Redesigning a nanobody against an acyl carrier protein

The target was an acyl carrier protein from Verrucomicrobiota: MPDSRLPRLQRIFRDVLDEPSLQLAEDFSTAAHPEWDSVVMVQIVLAVEQEFGCELEMAQVAEIKSVADILRCLP

The starting nanobody, numbered sequentially along its chain, was: QVQLVESGGGLVQPGRSLRLSCAASGYDISDAFMAWYRQAPGKQRELVASILNEGRTEYADSVKGRFTISRDNGKNTVYLQMNSLKPEDTAVYYCNVLFDDYWGQGTQVTVSS

Predicted starting complex, target first:
Amino acid sequence: MPDSRLPRLQRIFRDVLDEPSLQLAEDFSTAAHPEWDSVVMVQIVLAVEQEFGCELEMAQVAEIKSVADILRCLP
Amino acid sequence: QVQLVESGGGLVQPGRSLRLSCAASGYDISDAFMAWYRQAPGKQRELVASILNEGRTEYADSVKGRFTISRDNGKNTVYLQMNSLKPEDTAVYYCNVLFDDYWGQGTQVTVSS
């Protein structure tokens, strides 16, 4: 099921990773993308919180392995 | 080369305290998501505490109110203050840069009378 929030996450990932042509999918994962490291994860989490007006629980953040995991954390 | 070195473990009686240290070299922890994990024999490694930049912290339910994670960026070091220790806290404790494959060798904590 396409998630309507995915384009907003794509903008965030493009900005943080400095990859303006990035095509984000729900299965985009930390395992397949070593550039999505600890520092990048912190930047993504903070940008997601600002974009969606929320505060993610750190126990959930610690378990993030893919964009699908981020979507599950959003309200 | 990235190194994380844990220290401060030992054998203590229930109800006592220990402070673990994790000194990092070759990696600047100030912008990273840092964590302490523990692993008891025959069990899965579990997240104990984590710290984001700016002092946001989270704890496993089993340690809330007893353990405190902190960071000294000037010393490139993360700490775990463990108060009111219980036999259930017996484990090897590991420092980790979350989302990266940087782990220390671990430090043994044994809580036993």

All structures and mutation effects described here were computed by a model that predicts how proteins fit together, and none were measured.

The first variant was N53T/F99N. The nanobody's Asn53, in CDR2, only grazed the target's Val42, while Phe99, in CDR3, rested against the target's Ser38, Met41, Val61 and Ala62. By the model, the variant was about as likely to bind as the starting design, which remained the incumbent, or running best. Thr53 made no lasting contact. Asn99 left Ser38 but kept the ring's other neighbors, and hydrogen-bonded to the backbone of Val61 and Ala62. Those bonds may have offset the lost ring, though the two mutations could not be judged separately.

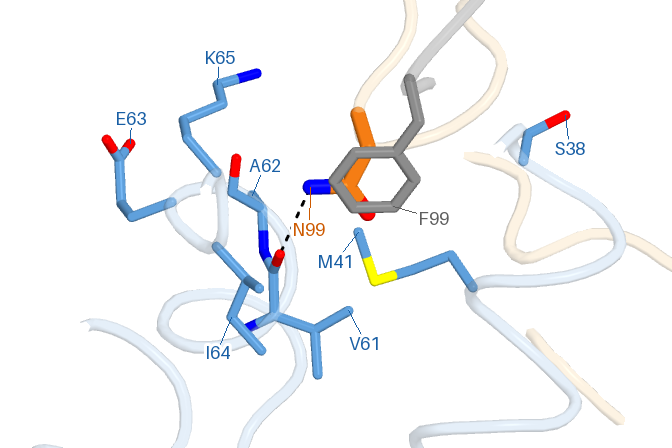
F99N, with the old side chain in gray, the new one in orange, and target residues including Ser38, Met41, Val61 and Ala62 in blue. Dashes in these pictures mark polar contacts in a single prediction; the description keeps to bonds found in a majority of the models.

D31G removed a CDR1 side chain that lay against the target's Val39. The modelled likelihood of binding hardly moved, and the mutation was set aside. Gly31 only brushed the target's Val42, and the nanobody's Glu58 came near a like charge, the target's Glu57. An aspartate is a poor partner for a valine, so there was probably little to lose.

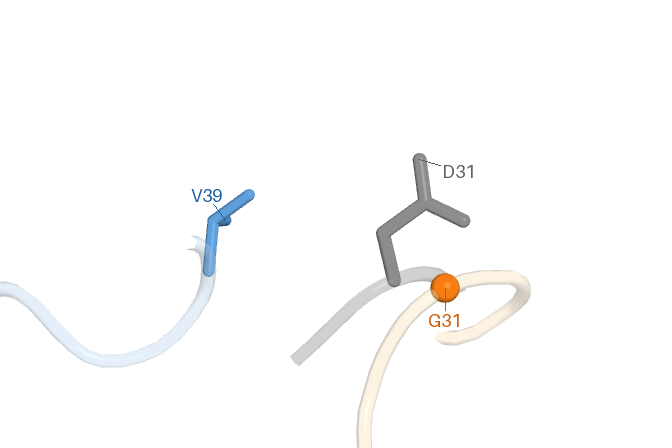
D31G beside the target's Val39.

D31L/R56A paired a leucine at that same position with the removal of an arginine from CDR2. Arg56 formed a salt bridge with the target's Glu49, leaned on Glu55 and hydrogen-bonded to the backbone of Leu56. The model rated this variant far less likely to bind and could not place it reliably on the target. Losing the arginine's polar interactions was the natural suspect, but the leucine could have contributed.

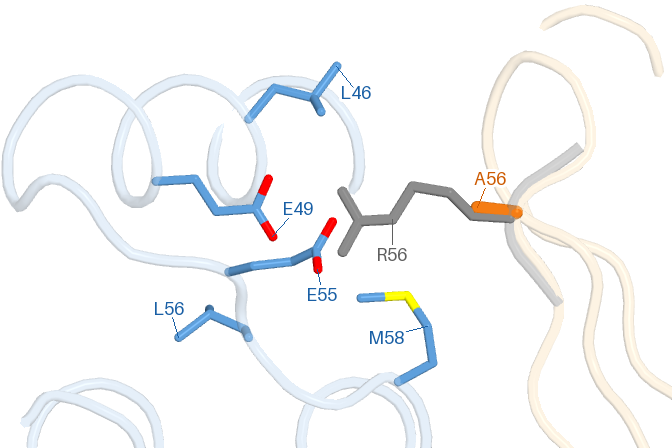
R56A, overlaid on the earlier design's pose, with the target's Leu46, Glu49, Glu55, Leu56 and Met58.

R56P changed only the arginine that reached Glu49, Glu55 and Leu56. This too was far less likely to bind, by the model, and had no dependable binding position. Proline can neither pair with a glutamate nor donate a hydrogen bond, and it may also have strained the loop. Both variants lacking Arg56 fit the idea that this acidic patch needs a long, positively charged partner.

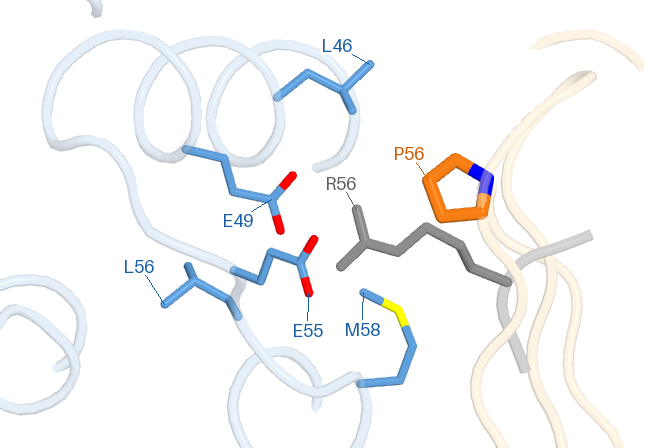
R56P with the target's Leu46, Glu49, Glu55, Leu56 and Met58.

L98M altered a CDR3 leucine that touched the target's Ala62 and made a backbone hydrogen bond to Ser38. In the model, binding was about as likely as before, so the starting design stayed in place. Met98 kept the Ala62 contact without the hydrogen bond, and the nanobody's Phe33 picked up the target's Val45. One medium-sized hydrophobic side chain apparently served as well as another here.

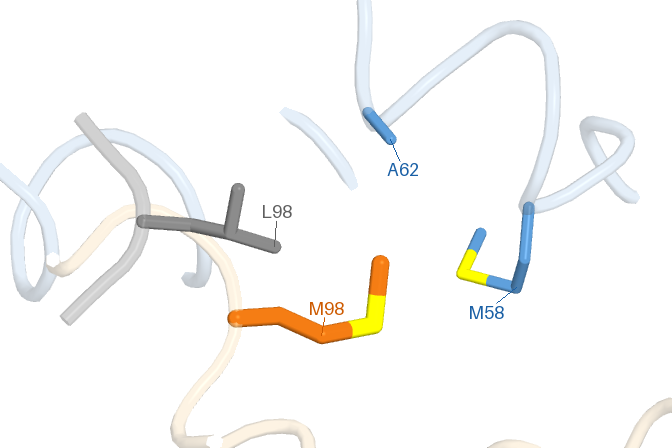
L98M near the target's Met58 and Ala62.

D31F put an aromatic ring in place of the aspartate next to the target's Val39. The model judged this variant more likely to bind, and it became the incumbent. Phe31 itself only skimmed the target's Val42. The gains came elsewhere, as the nanobody's Phe33 settled against Val45 and Leu46 and its Phe99 reached Val42. Removing the charge was unlikely to be the whole story, since glycine had done that without benefit. The larger hydrophobic residue may have helped its neighbors seat on the target's helix.

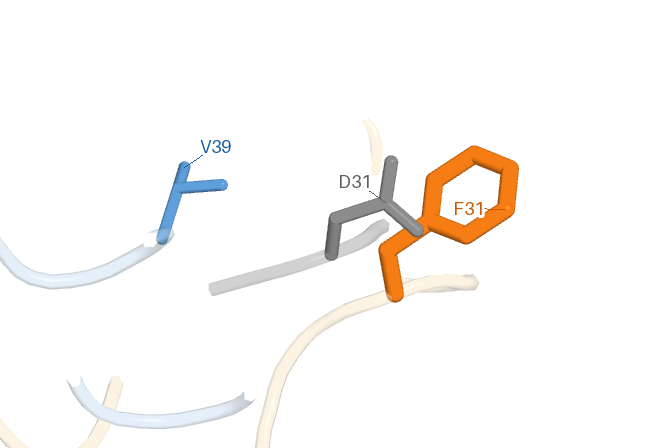
D31F beside the target's Val39.

Building on D31F, F33L trimmed the CDR1 ring that now covered the target's Val42, Val45, Leu46 and Met58. Binding became far less likely in the model. Leu33 held on to Met58 alone among these and made a backbone hydrogen bond to Ser38. The nanobody's Leu47 also lost the target's Ala59, and its Glu58 lost a hydrogen bond to the Met58 backbone. Leucine seemed too small to span this hydrophobic patch.

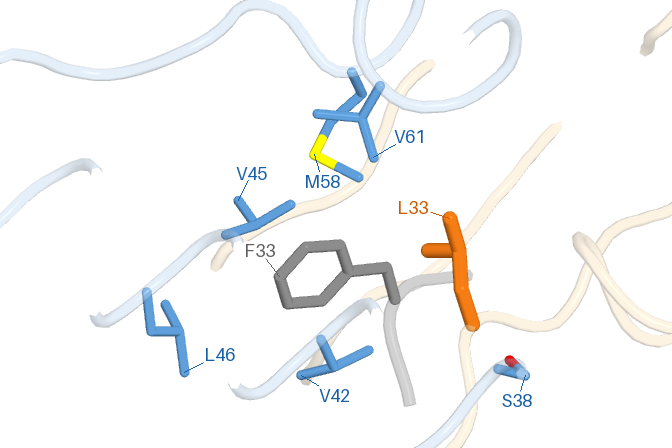
F33L among the target's Ser38, Val42, Val45, Leu46, Met58 and Val61.

S50M lengthened a small CDR2 residue that sat against the target's Met58. The result was far less likely to bind than the incumbent, by the model. Met50 still touched Met58, but the nanobody's Phe33 came away from Leu46, Leu47 from Ala59, and Phe99 from Val42. A methionine facing a methionine is reasonable chemistry, so the trouble was probably space, with the added bulk pushing nearby contacts apart.

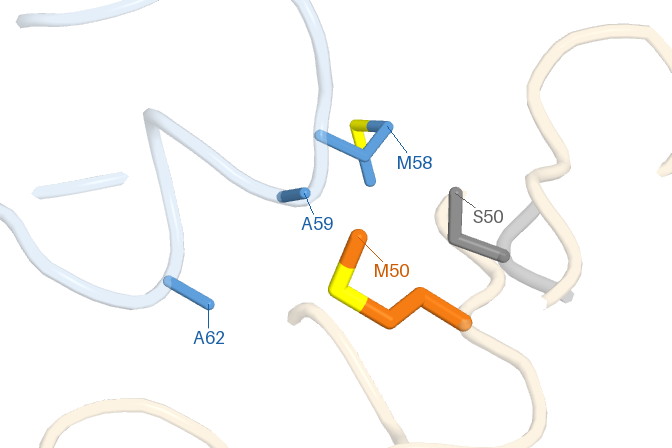
S50M facing the target's Met58, Ala59 and Ala62.

F33Y/F99I changed two rings together. Phe33 lay on the target's Val42, Val45, Leu46 and Met58, and Phe99 on Ser38, Met41, Val42, Val61 and Ala62. The model found the pair far less likely to bind. Tyr33 gave up Val45 and Leu46 while adding Val61, and Ile99 retained only Ser38 and Met41. Hydrophobic coverage thinned at both positions, so either mutation, or both, could have been responsible.

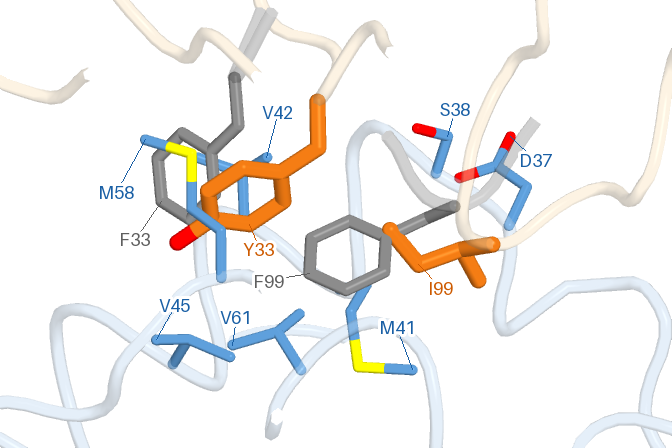
F33Y/F99I with target residues including Ser38, Met41, Val42, Val45, Met58 and Val61.

D100R reversed the charge of a CDR3 aspartate that touched the target's Ser38 and hydrogen-bonded to it. By the model, this made binding far less likely, and no reliable arrangement of the two proteins emerged. The target's Asp37 lay close by, so a positive charge might have looked attractive. Arginine may simply have been too long for the space at the start of this helix, though there were no contacts to confirm that.

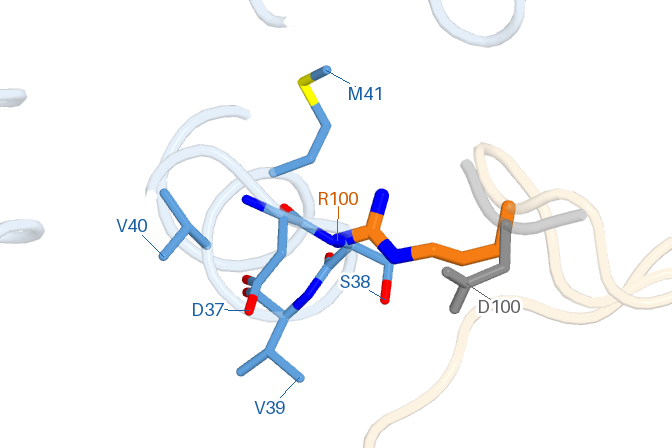
D100R, overlaid on the earlier design's pose, with the target's Asp37, Ser38, Val39, Val40 and Met41.

F99Y added a hydroxyl to the ring lying among the target's Ser38, Met41, Val42, Val61 and Ala62. Small as the change was, the model scored the variant as far less likely to bind. Tyr99 hydrogen-bonded to the Val61 backbone but lost Val42, and the nanobody's Phe33 traded Leu46 for Val61. Fitting a hydroxyl onto the end of a rigid ring may have shifted the interface at a cost the new bond could not repay.

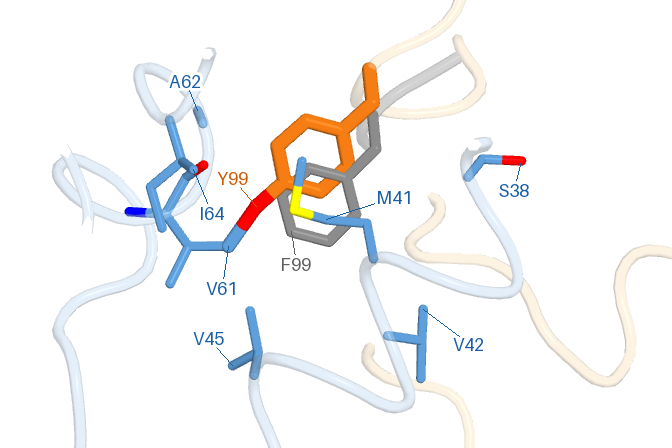
F99Y among target residues including Ser38, Met41, Val42, Val61 and Ala62.

L98H/D100G changed the residues on either side of Phe99. Leu98 touched the target's Ala62, and Asp100 was hydrogen-bonded to Ser38. This variant was also far less likely to bind, by the model. His98 hydrogen-bonded to the backbone of Val61 and Ala62, while Gly100 had no stable partner. The whole nanobody shifted, and its Phe33 slid off Val42, Val45 and Leu46. The new polar contacts seemed poor compensation for that packing, but neither mutation could be singled out.

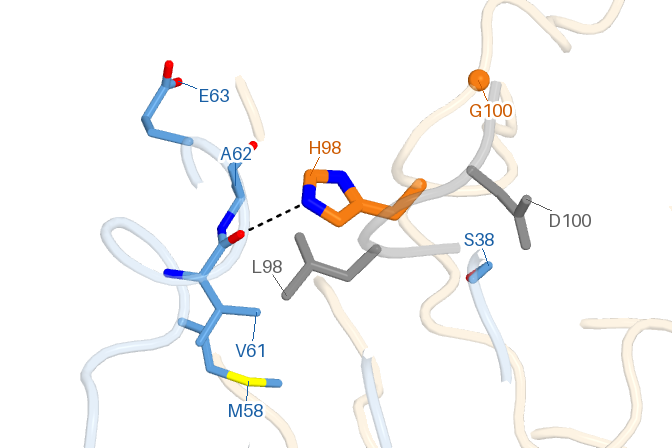
L98H/D100G with the target's Ser38, Met58, Val61, Ala62 and Glu63.

F31V/D100S shrank both Phe31, which grazed the target's Val42, and Asp100, the partner of Ser38. The model made this variant more likely to bind, and it took over as the incumbent. Val31 and Ser100 only lightly touched those same residues, and the nanobody's Leu98 lost Ala62, so the contacts did not explain the gain. Serine did remove a negative charge near the target's Asp37 while staying small and polar. That may have helped, but neither mutation was tested alone.

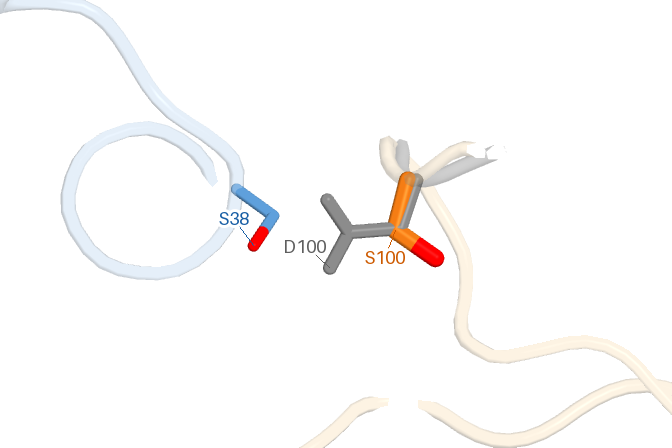
D100S beside the target's Ser38.

With Val31 and Ser100 carried forward, F99L replaced the ring that still met the target's Ser38, Met41, Val42, Val61 and Ala62. The computed likelihood of binding fell sharply. Leu99 kept Met41, Val61 and Ala62 but no longer reached Ser38 or Val42. It plausibly filled the site less well than phenylalanine while offering no polar interaction in return.

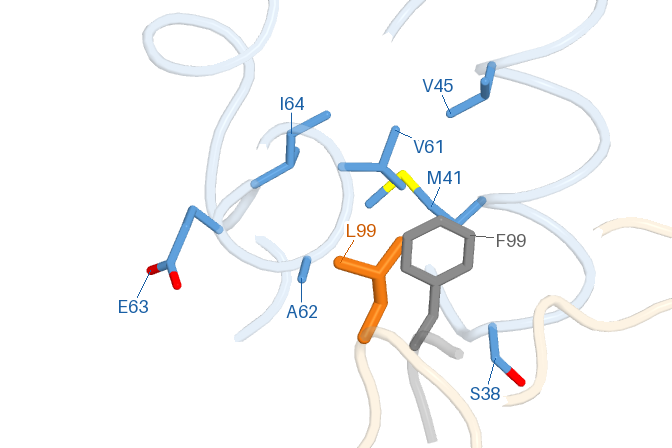
F99L among target residues including Ser38, Met41, Val61 and Ala62.

F33Y, this time on its own, added a hydroxyl to the ring covering the target's Val42, Val45, Leu46 and Met58. It was far less likely to bind than the incumbent, according to the model. Tyr33 again let go of Val45 and Leu46, and the nanobody's Phe99 lost Val42. This mutation was thus enough by itself to do serious harm, probably because a hydrophobic patch offers a hydroxyl nothing to bond with.

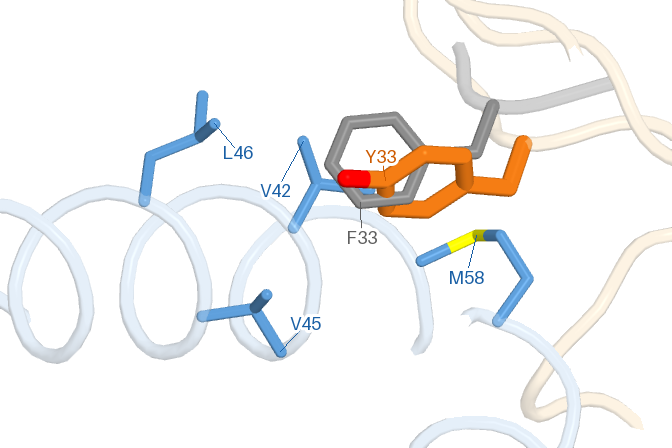
F33Y against the target's Val42, Val45, Leu46 and Met58.

F99N returned, now without N53T and alongside Val31 and Ser100, to replace the phenylalanine touching the target's Ser38, Met41, Val42, Val61 and Ala62. By the model, it was more likely to bind, and it became the new incumbent. Asn99 lay against Met41 and hydrogen-bonded to the Val61 backbone. Elsewhere, the nanobody's Tyr27 bonded to Ser38, Val31 met Val39, and Phe33 exchanged Leu46 for Val61. Tyrosine at 99 had also bonded to Val61, so the advantage may have lain in making that bond with a compact side chain. The earlier tie could have reflected either Thr53 or the different residues at 31 and 100.

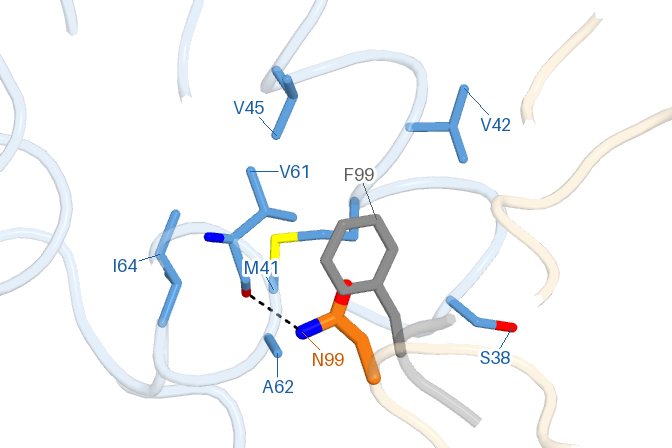
F99N among target residues including Ser38, Met41, Val42, Val61 and Ala62.

F33R put a charged side chain where the ring now rested on the target's Val42, Val45, Met58 and Val61. The model considered it far less likely to bind and found no convincing way to dock it. Burying a charge among valines and a methionine is costly, which probably accounted for the drop, and the incumbent was kept.

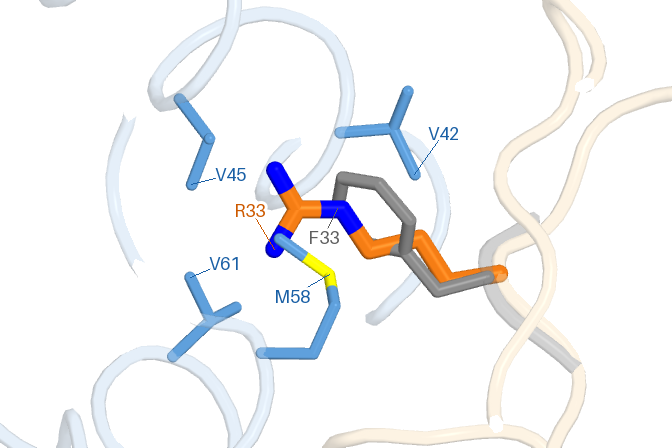
F33R, overlaid on the earlier design's pose, with the target's Val42, Val45, Met58 and Val61.

The best design overall was D31V/F99N/D100S, which had a confidently predicted interface and was far more likely to bind than the start, by the model: QVQLVESGGGLVQPGRSLRLSCAASGYDISVAFMAWYRQAPGKQRELVASILNEGRTEYADSVKGRFTISRDNGKNTVYLQMNSLKPEDTAVYYCNVLNSDYWGQGTQVTVSS

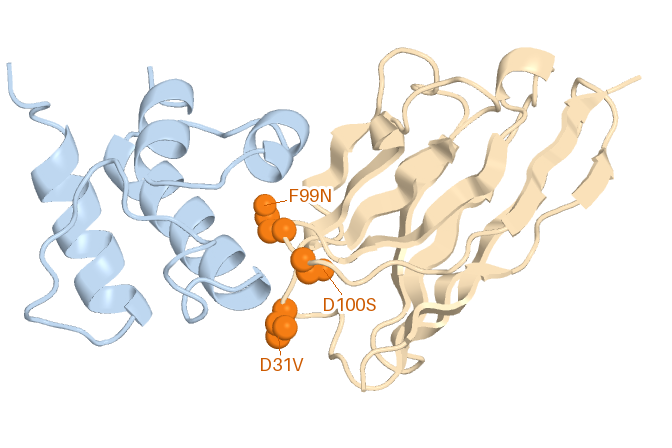
The final complex, with the target in pale blue, the nanobody in pale orange, and the side chains that differ from the start as orange spheres.

Against this target, the predictions favor a hydrophobic center with well-placed polar contacts around it. The nanobody's Phe33 covers the target's Val42, Val45, Met58 and Val61, and smaller, hydroxyl-bearing or charged replacements all fared much worse. Leu47, Leu52 and Leu98 extend that surface, with methionine tolerated at 98, while position 50 appears to need a small residue to leave room for the target's Met58. At the edge, Arg56 supplies the positive charge for the target's Glu49 and Glu55 and a hydrogen bond to the Leu56 backbone.

The predictions also favor a hydrophobic residue at 31, near the target's Val39 and Val42, and a compact hydrogen-bonding asparagine at 99, facing the Val61 backbone. A small polar residue suits position 100, although serine was only tested together with Val31. They argue against removing Arg56, adding bulk at 50, placing arginine at 100, or using leucine or tyrosine at 99, and against any new hydrogen bond that comes at the price of pulling Phe33 off its patch.